Scientist: The target is the putative metal-dependent hydrolase Mterra_03741: MSDPRYPIGRFQAPPVITPEVREGWLQVLAQTPAHLRAAVEGLSEAQLDTPYREGGWTVRQVVHHVPDSHLNSYVRFKLALTEEAPAIKPYDEQAWARLADSRDTPVEVSLRLLEALHRRWVVLLRGLKEEDWQRSFVHPESGPTTLARALGLYAWHGSHHVAHITELRKRMGW

The starting design is a 70-residue minibinder: GLSNLNGKVTEEDREQALHLFDVLEKKGFTEESAYFRSLYEEFLKAEPKDAAVLLSIIFQAQDFLMSKRQ

The predicted pose of the binder on its target:
Amino acid sequence: MSDPRYPIGRFQAPPVITPEVREGWLQVLAQTPAHLRAAVEGLSEAQLDTPYREGGWTVRQVVHHVPDSHLNSYVRFKLALTEEAPAIKPYDEQAWARLADSRDTPVEVSLRLLEALHRRWVVLLRGLKEEDWQRSFVHPESGPTTLARALGLYAWHGSHHVAHITELRKRMGW
Amino acid sequence: GLSNLNGKVTEEDREQALHLFDVLEKKGFTEESAYFRSLYEEFLKAEPKDAAVLLSIIFQAQDFLMSKRQ
């Protein structure tokens, strides 16, 4: 019925990104670590090692992916704030999810990493001036992306992966 | 947008749109590429050309590619 890969749909920024829209996304970003922790609370090791969809990552891999992704994004924000439209290096998220630390590490490690990362990230973002939000980084495939649009994307991304886990739990009766 | 000072269509924006459509095709998102190309064809037919429409096409394609994740 619903597509388990996109339980909250794809990211789509509104035509105008106002300060009020950004504040809403900042609130989502600030809450993401707690929501991810709540999403996995009480799961057994076997449940953590269950794919969230057929052919997808396990819940454990999803939990480790979020800080991998958000660490890369945090660096991209700092590069965009300190350089003029810098090119960023994308990473192979599938290859990263296959590494031993993504497959085998207790989820608590990445839950704590994400909490610490988002605390610094939110401090950084709440300190930005209005003109900073129009600074950009350049992805080799998708092109220039402003920090305002990147904030929305990563607020969605955290919610997207939390929903992978919470929707799996609903489907399985966990 | 629209005036030549603020909203004129640039060659860079046209190149960016076409690049994004090619990336979509190479990644196997053929239906999405065709959809965005159809919007681009409608943009090309308009008189006068509306730069805001072209930017909207670019942003929609970018958002799709950026949200294409596990």

How does it sit?

Colleague: Its third helix and tail lie across target loops and helices, while its first helix meets the target loop around E141 and S142. All structures and outcomes here are computed, not measured, with each effect inferred by comparing predicted interfaces.

Scientist: Call the best design so far the reference. Binder F64, in the third helix, rests against target R10. What does F64E do?

Colleague: It ranks far lower, with no reliable placement on the target. Glutamate could in principle pair with arginine, but it apparently cannot replace the ring's broad face.

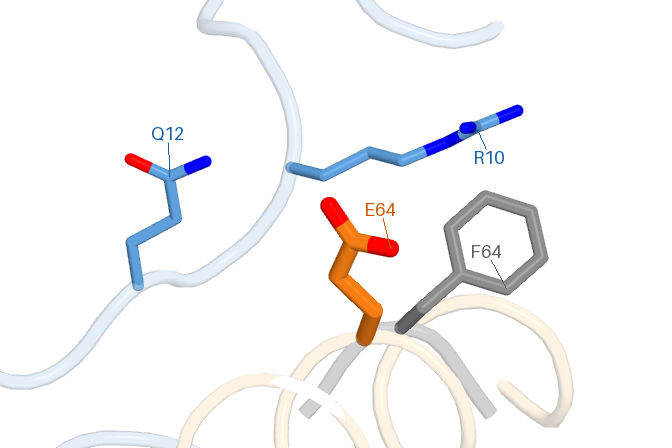
F64E near target R10 and Q12, with the old side chain gray, the new one orange and target residues blue. Only one of the repeated predictions is pictured each time, with dashes for its possible hydrogen bonds; the discussion ignores those that don't recur across predictions.

Scientist: Binder Q62, on the same helix, hydrogen-bonds to the backbone of target S142 and P144. And Q62E?

Colleague: The predicted loss is large, and the binder's position becomes uncertain. Glutamate has a similar shape but lacks the amide's hydrogen-bond donor, which the target backbone probably needs.

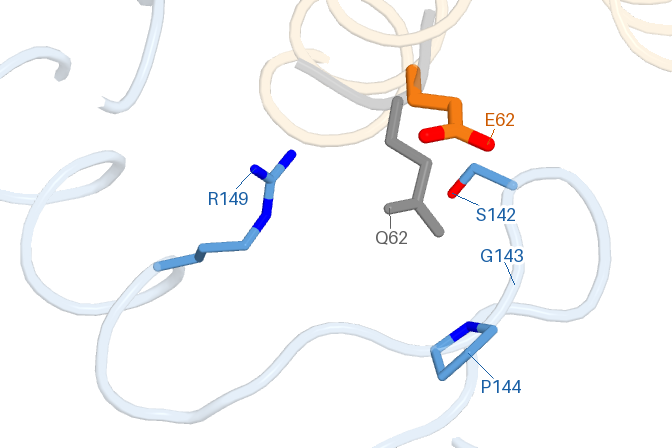
Q62E with target S142, G143, P144 and R149.

Scientist: In the tail, binder K68 hydrogen-bonds to target Y6 and lies near target R5 and R10. How does K68Q fare?

Colleague: It ranks far higher and becomes the reference. Q68 hydrogen-bonds to target Y6 and R10, binder R69 gains a backbone hydrogen bond to target R5, and binder Q70 now touches target E93. Removing a positive charge beside the arginines likely relieves repulsion.

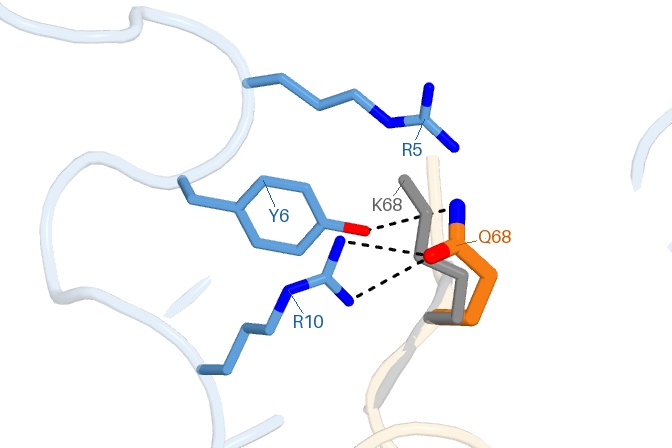
K68Q with target R5, Y6 and R10.

Scientist: Binder Q70 hydrogen-bonds to target R53 and Q94, lies against W57, E93 and Q94, and bonds through its backbone to E93 and H160. What about Q70A?

Colleague: The modelled interaction gets weaker. Alanine still touches target W57 and makes backbone hydrogen bonds to Y52 and E93, but the lost side-chain bonds seem to matter.

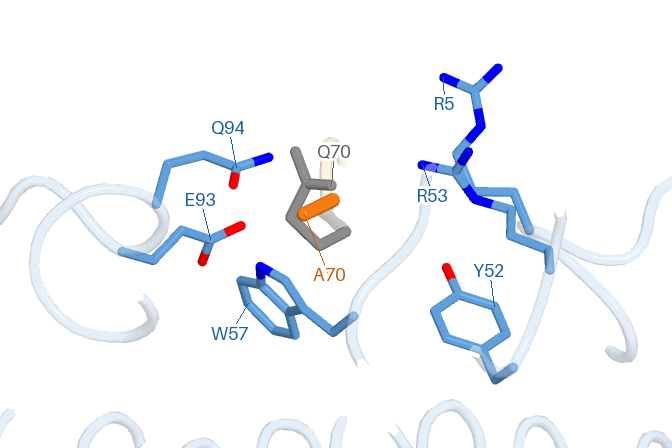
Q70A with target Y52, R53, W57, E93 and Q94.

Scientist: Binder M66, in the third helix, nestles against target T145 and L153. What happens with M66W?

Colleague: This variant ranks much lower. Tryptophan keeps those partners, reaches target F137 and Y154, and hydrogen-bonds to S142, while binder H19 loses its bond to the target P140 backbone. The bulk may disturb the fit along that loop despite the added contacts.

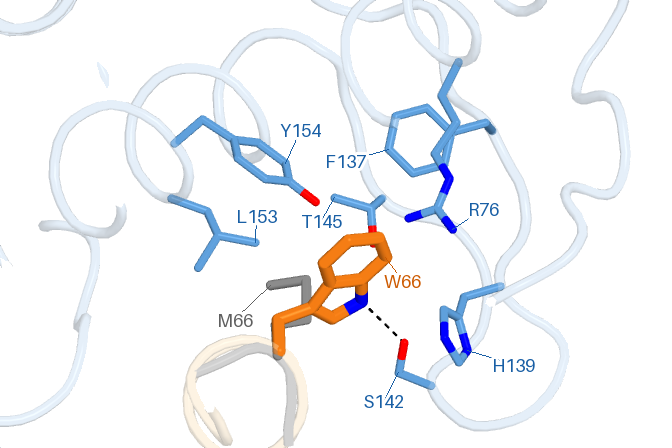
M66W with target F137, S142, T145, L153 and Y154.

Scientist: On the first helix, binder L20 touches target S142. How about L20Q?

Colleague: It brings a predicted loss. Glutamine hydrogen-bonds to the target S142 backbone, but binder H19 loses its bond to the target E141 backbone, and the tail trades some contacts. Leucine's nonpolar fit may position the helix better.

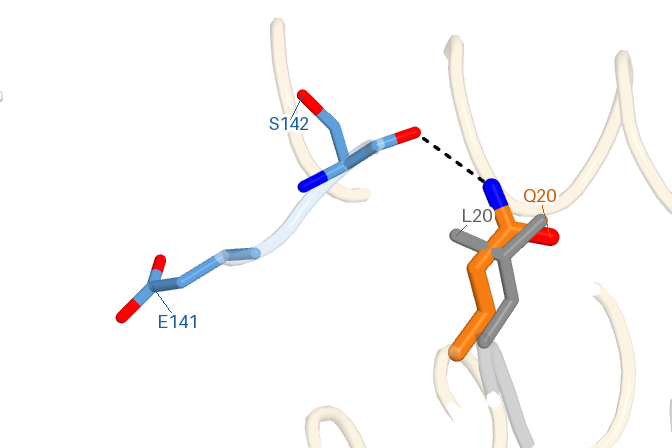
L20Q with target E141 and S142.

Scientist: Binder D63, in the third helix, contacts target F11 and Q12, hydrogen-bonds to the A13 backbone and forms a salt bridge with R149. What does D63P do?

Colleague: The modelled interaction gets far weaker, and no dependable arrangement emerges. Proline removes the charge and tends to break helices, and either could be responsible.

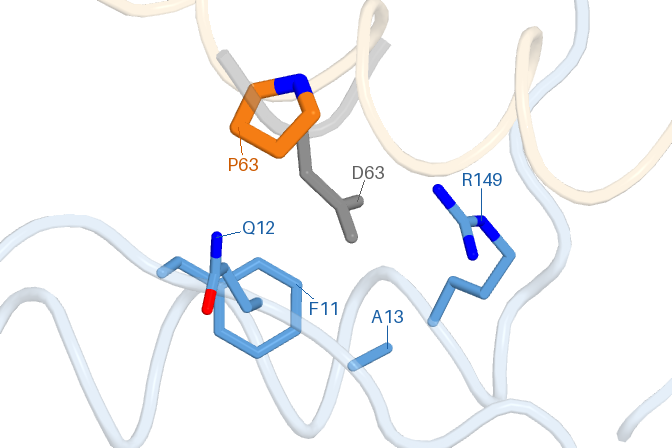
D63P laid onto the reference pose, with target F11, Q12, A13 and R149.

Scientist: Back at binder F64, against target R10, how does F64R fare?

Colleague: It ranks far lower, and the binder cannot be placed with confidence. Charge repulsion may contribute, but since glutamate also loses here, the missing aromatic ring is the likelier common cause.

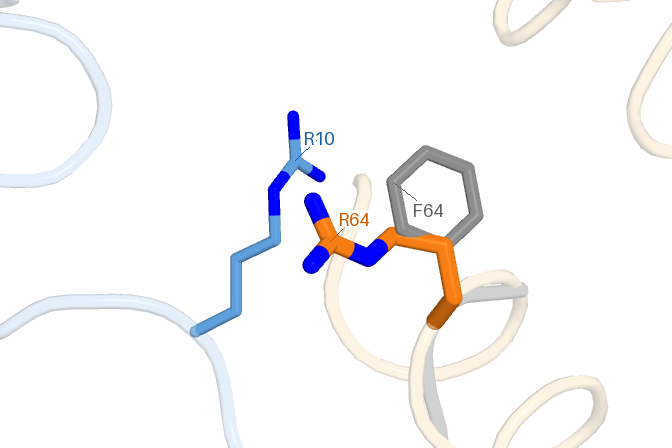
F64R with target R10.

Scientist: Binder Q16, on the first helix, only grazes target S142, G143 and P144. What about Q16L?

Colleague: That gives a predicted gain, so the reference now carries Q16L along with K68Q. Leucine settles against target P144, whose nonpolar ring probably suits it better than it suits an amide.

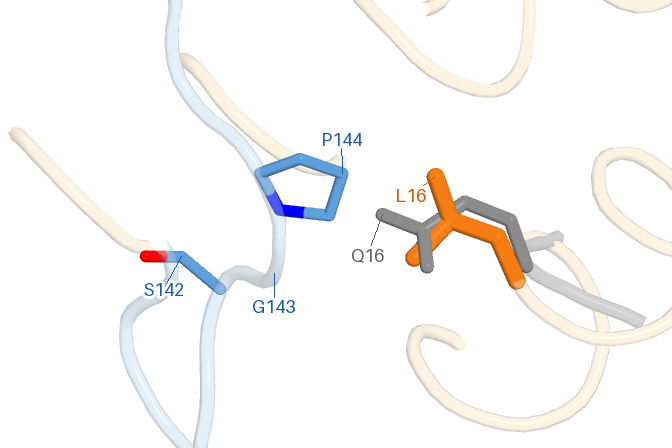
Q16L with target S142, G143 and P144.

Scientist: Binder S67 ends the third helix, tucked against target R10, F11 and W156, with a backbone hydrogen bond to R10. And S67L?

Colleague: The result is a large predicted loss. The binder shifts, and leucine meets target L153, Y154 and H157 instead. Other contacts form, but binder L16 leaves target P144, and binder H19 and F59 lose hydrogen bonds to target P140 and R149. Leucine seems too big for serine's niche.

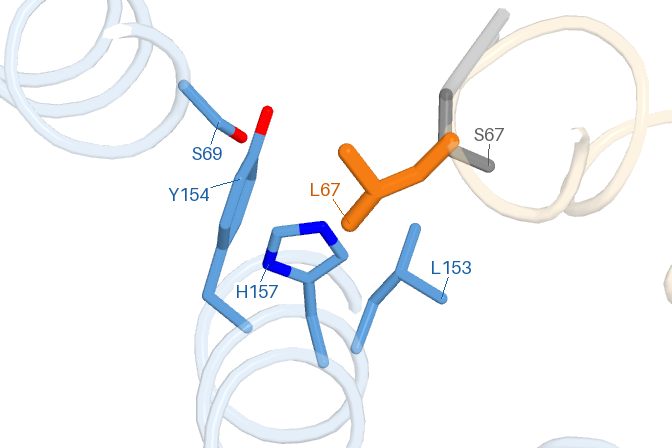
S67L, with the old binder laid onto the new pose, beside target S69, L153, Y154 and H157.

Scientist: What if that serine, beside target R10, F11 and W156, takes the change S67F?

Colleague: The variant ranks far below the reference and has no trustworthy placement. Together with leucine, this suggests that space is tight, even for a ring with aromatic neighbours.

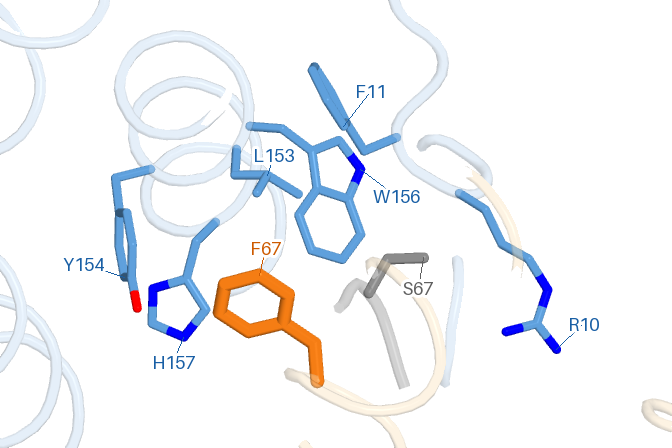
S67F with target R10, F11, L153, Y154, W156 and H157.

Scientist: Binder D63 pairs with target R149 and adjoins F11, Q12 and A13. How does D63F do?

Colleague: The modelled interaction gets much weaker, leaving the complex poorly defined. Phenylalanine fits a helix more readily than proline, so lost polar bonds or added bulk probably explain this loss.

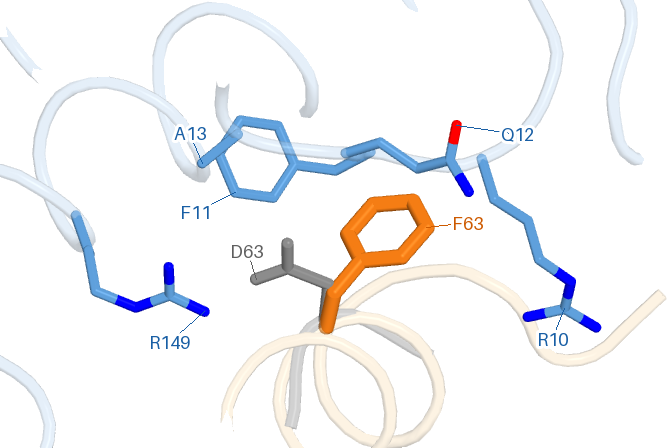
D63F laid onto the reference pose, with target R10, F11, Q12, A13 and R149.

Scientist: And D63N, at that same salt bridge with target R149?

Colleague: It ranks lower, though by less than proline or phenylalanine. Asparagine hydrogen-bonds to target R149 but gives up aspartate's other contacts. Binder F59 gains contact with target A13, P14 and P15, while binder M66 and S67 lose some of theirs. Similar shape apparently makes up for only part of what the charged group provides.

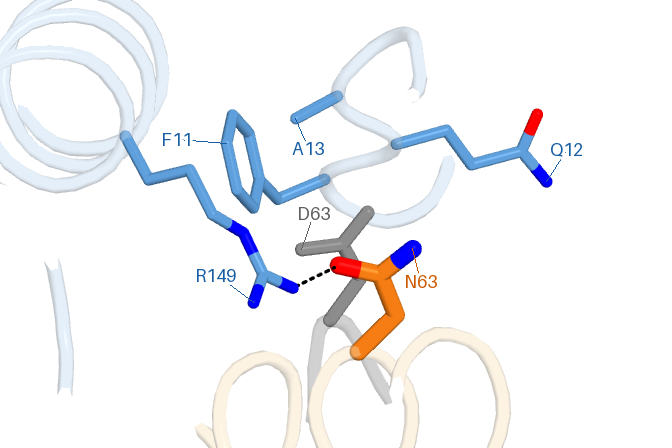
D63N with target F11, Q12, A13 and R149.

Scientist: Binder V23, on the first helix, leans on target E141. What comes of V23N?

Colleague: There is a predicted loss. Asparagine hydrogen-bonds to the target E141 backbone, but binder H19 loses its own bond there, and binder S67 loses its backbone bond to target R10. As with L20Q, the new polar contact may simply displace an existing one.

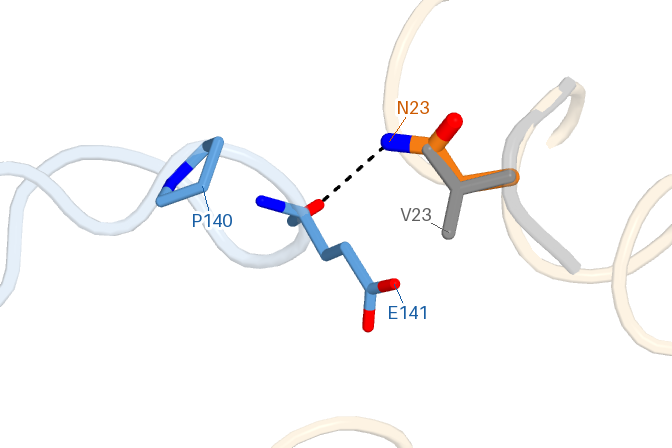
V23N with target P140 and E141.

Scientist: Binder F59, in the third helix, lies against target R149 and hydrogen-bonds to it through the backbone. What about F59N?

Colleague: The ranking is essentially unchanged, and the reference stays. Asparagine keeps both interactions, and binder S67 gains a hydrogen bond to the target F11 backbone. The ring seems dispensable, perhaps because a backbone bond does not require it.

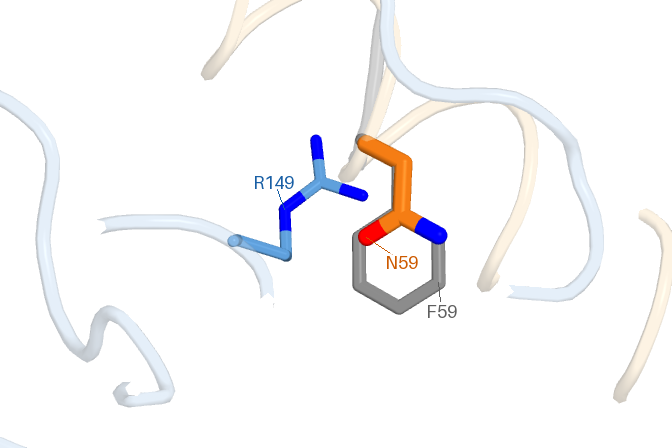
F59N with target R149.

Scientist: Which design ranks highest overall?

Colleague: The one carrying Q16L and K68Q, which ranks far above the start and has a confidently predicted interface: GLSNLNGKVTEEDRELALHLFDVLEKKGFTEESAYFRSLYEEFLKAEPKDAAVLLSIIFQAQDFLMSQRQ

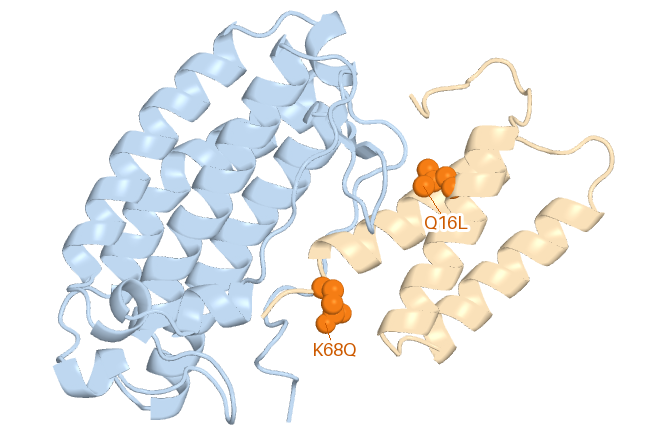
The whole complex, with the target pale blue, the binder pale orange, and the Q16L and K68Q side chains as orange spheres.

Scientist: So what does this target want from a binder?

Colleague: On the binder's third helix, the predictions favor a hydrogen-bond donor at Q62 for the target backbone, a negative charge at D63 for target R149, and an aromatic ring at F64 against target R10. They also favor flexible M66 and small S67, while position 59 accepts either phenylalanine or asparagine.

In the tail, they favor neutral, polar Q68 beside the target's arginines and the reach of Q70 toward target R53 and Q94. On the first helix, nonpolar L16, L20 and V23 each outrank an amide against the target stretch from E141 to P144.

The predictions argue against bulk at binder positions 66 and 67, a negative charge at 62, either charge at 64, a positive charge at 68, and replacing the aspartate at 63. They also warn against judging a change by its new contacts alone, since those can come at the cost of contacts nearby.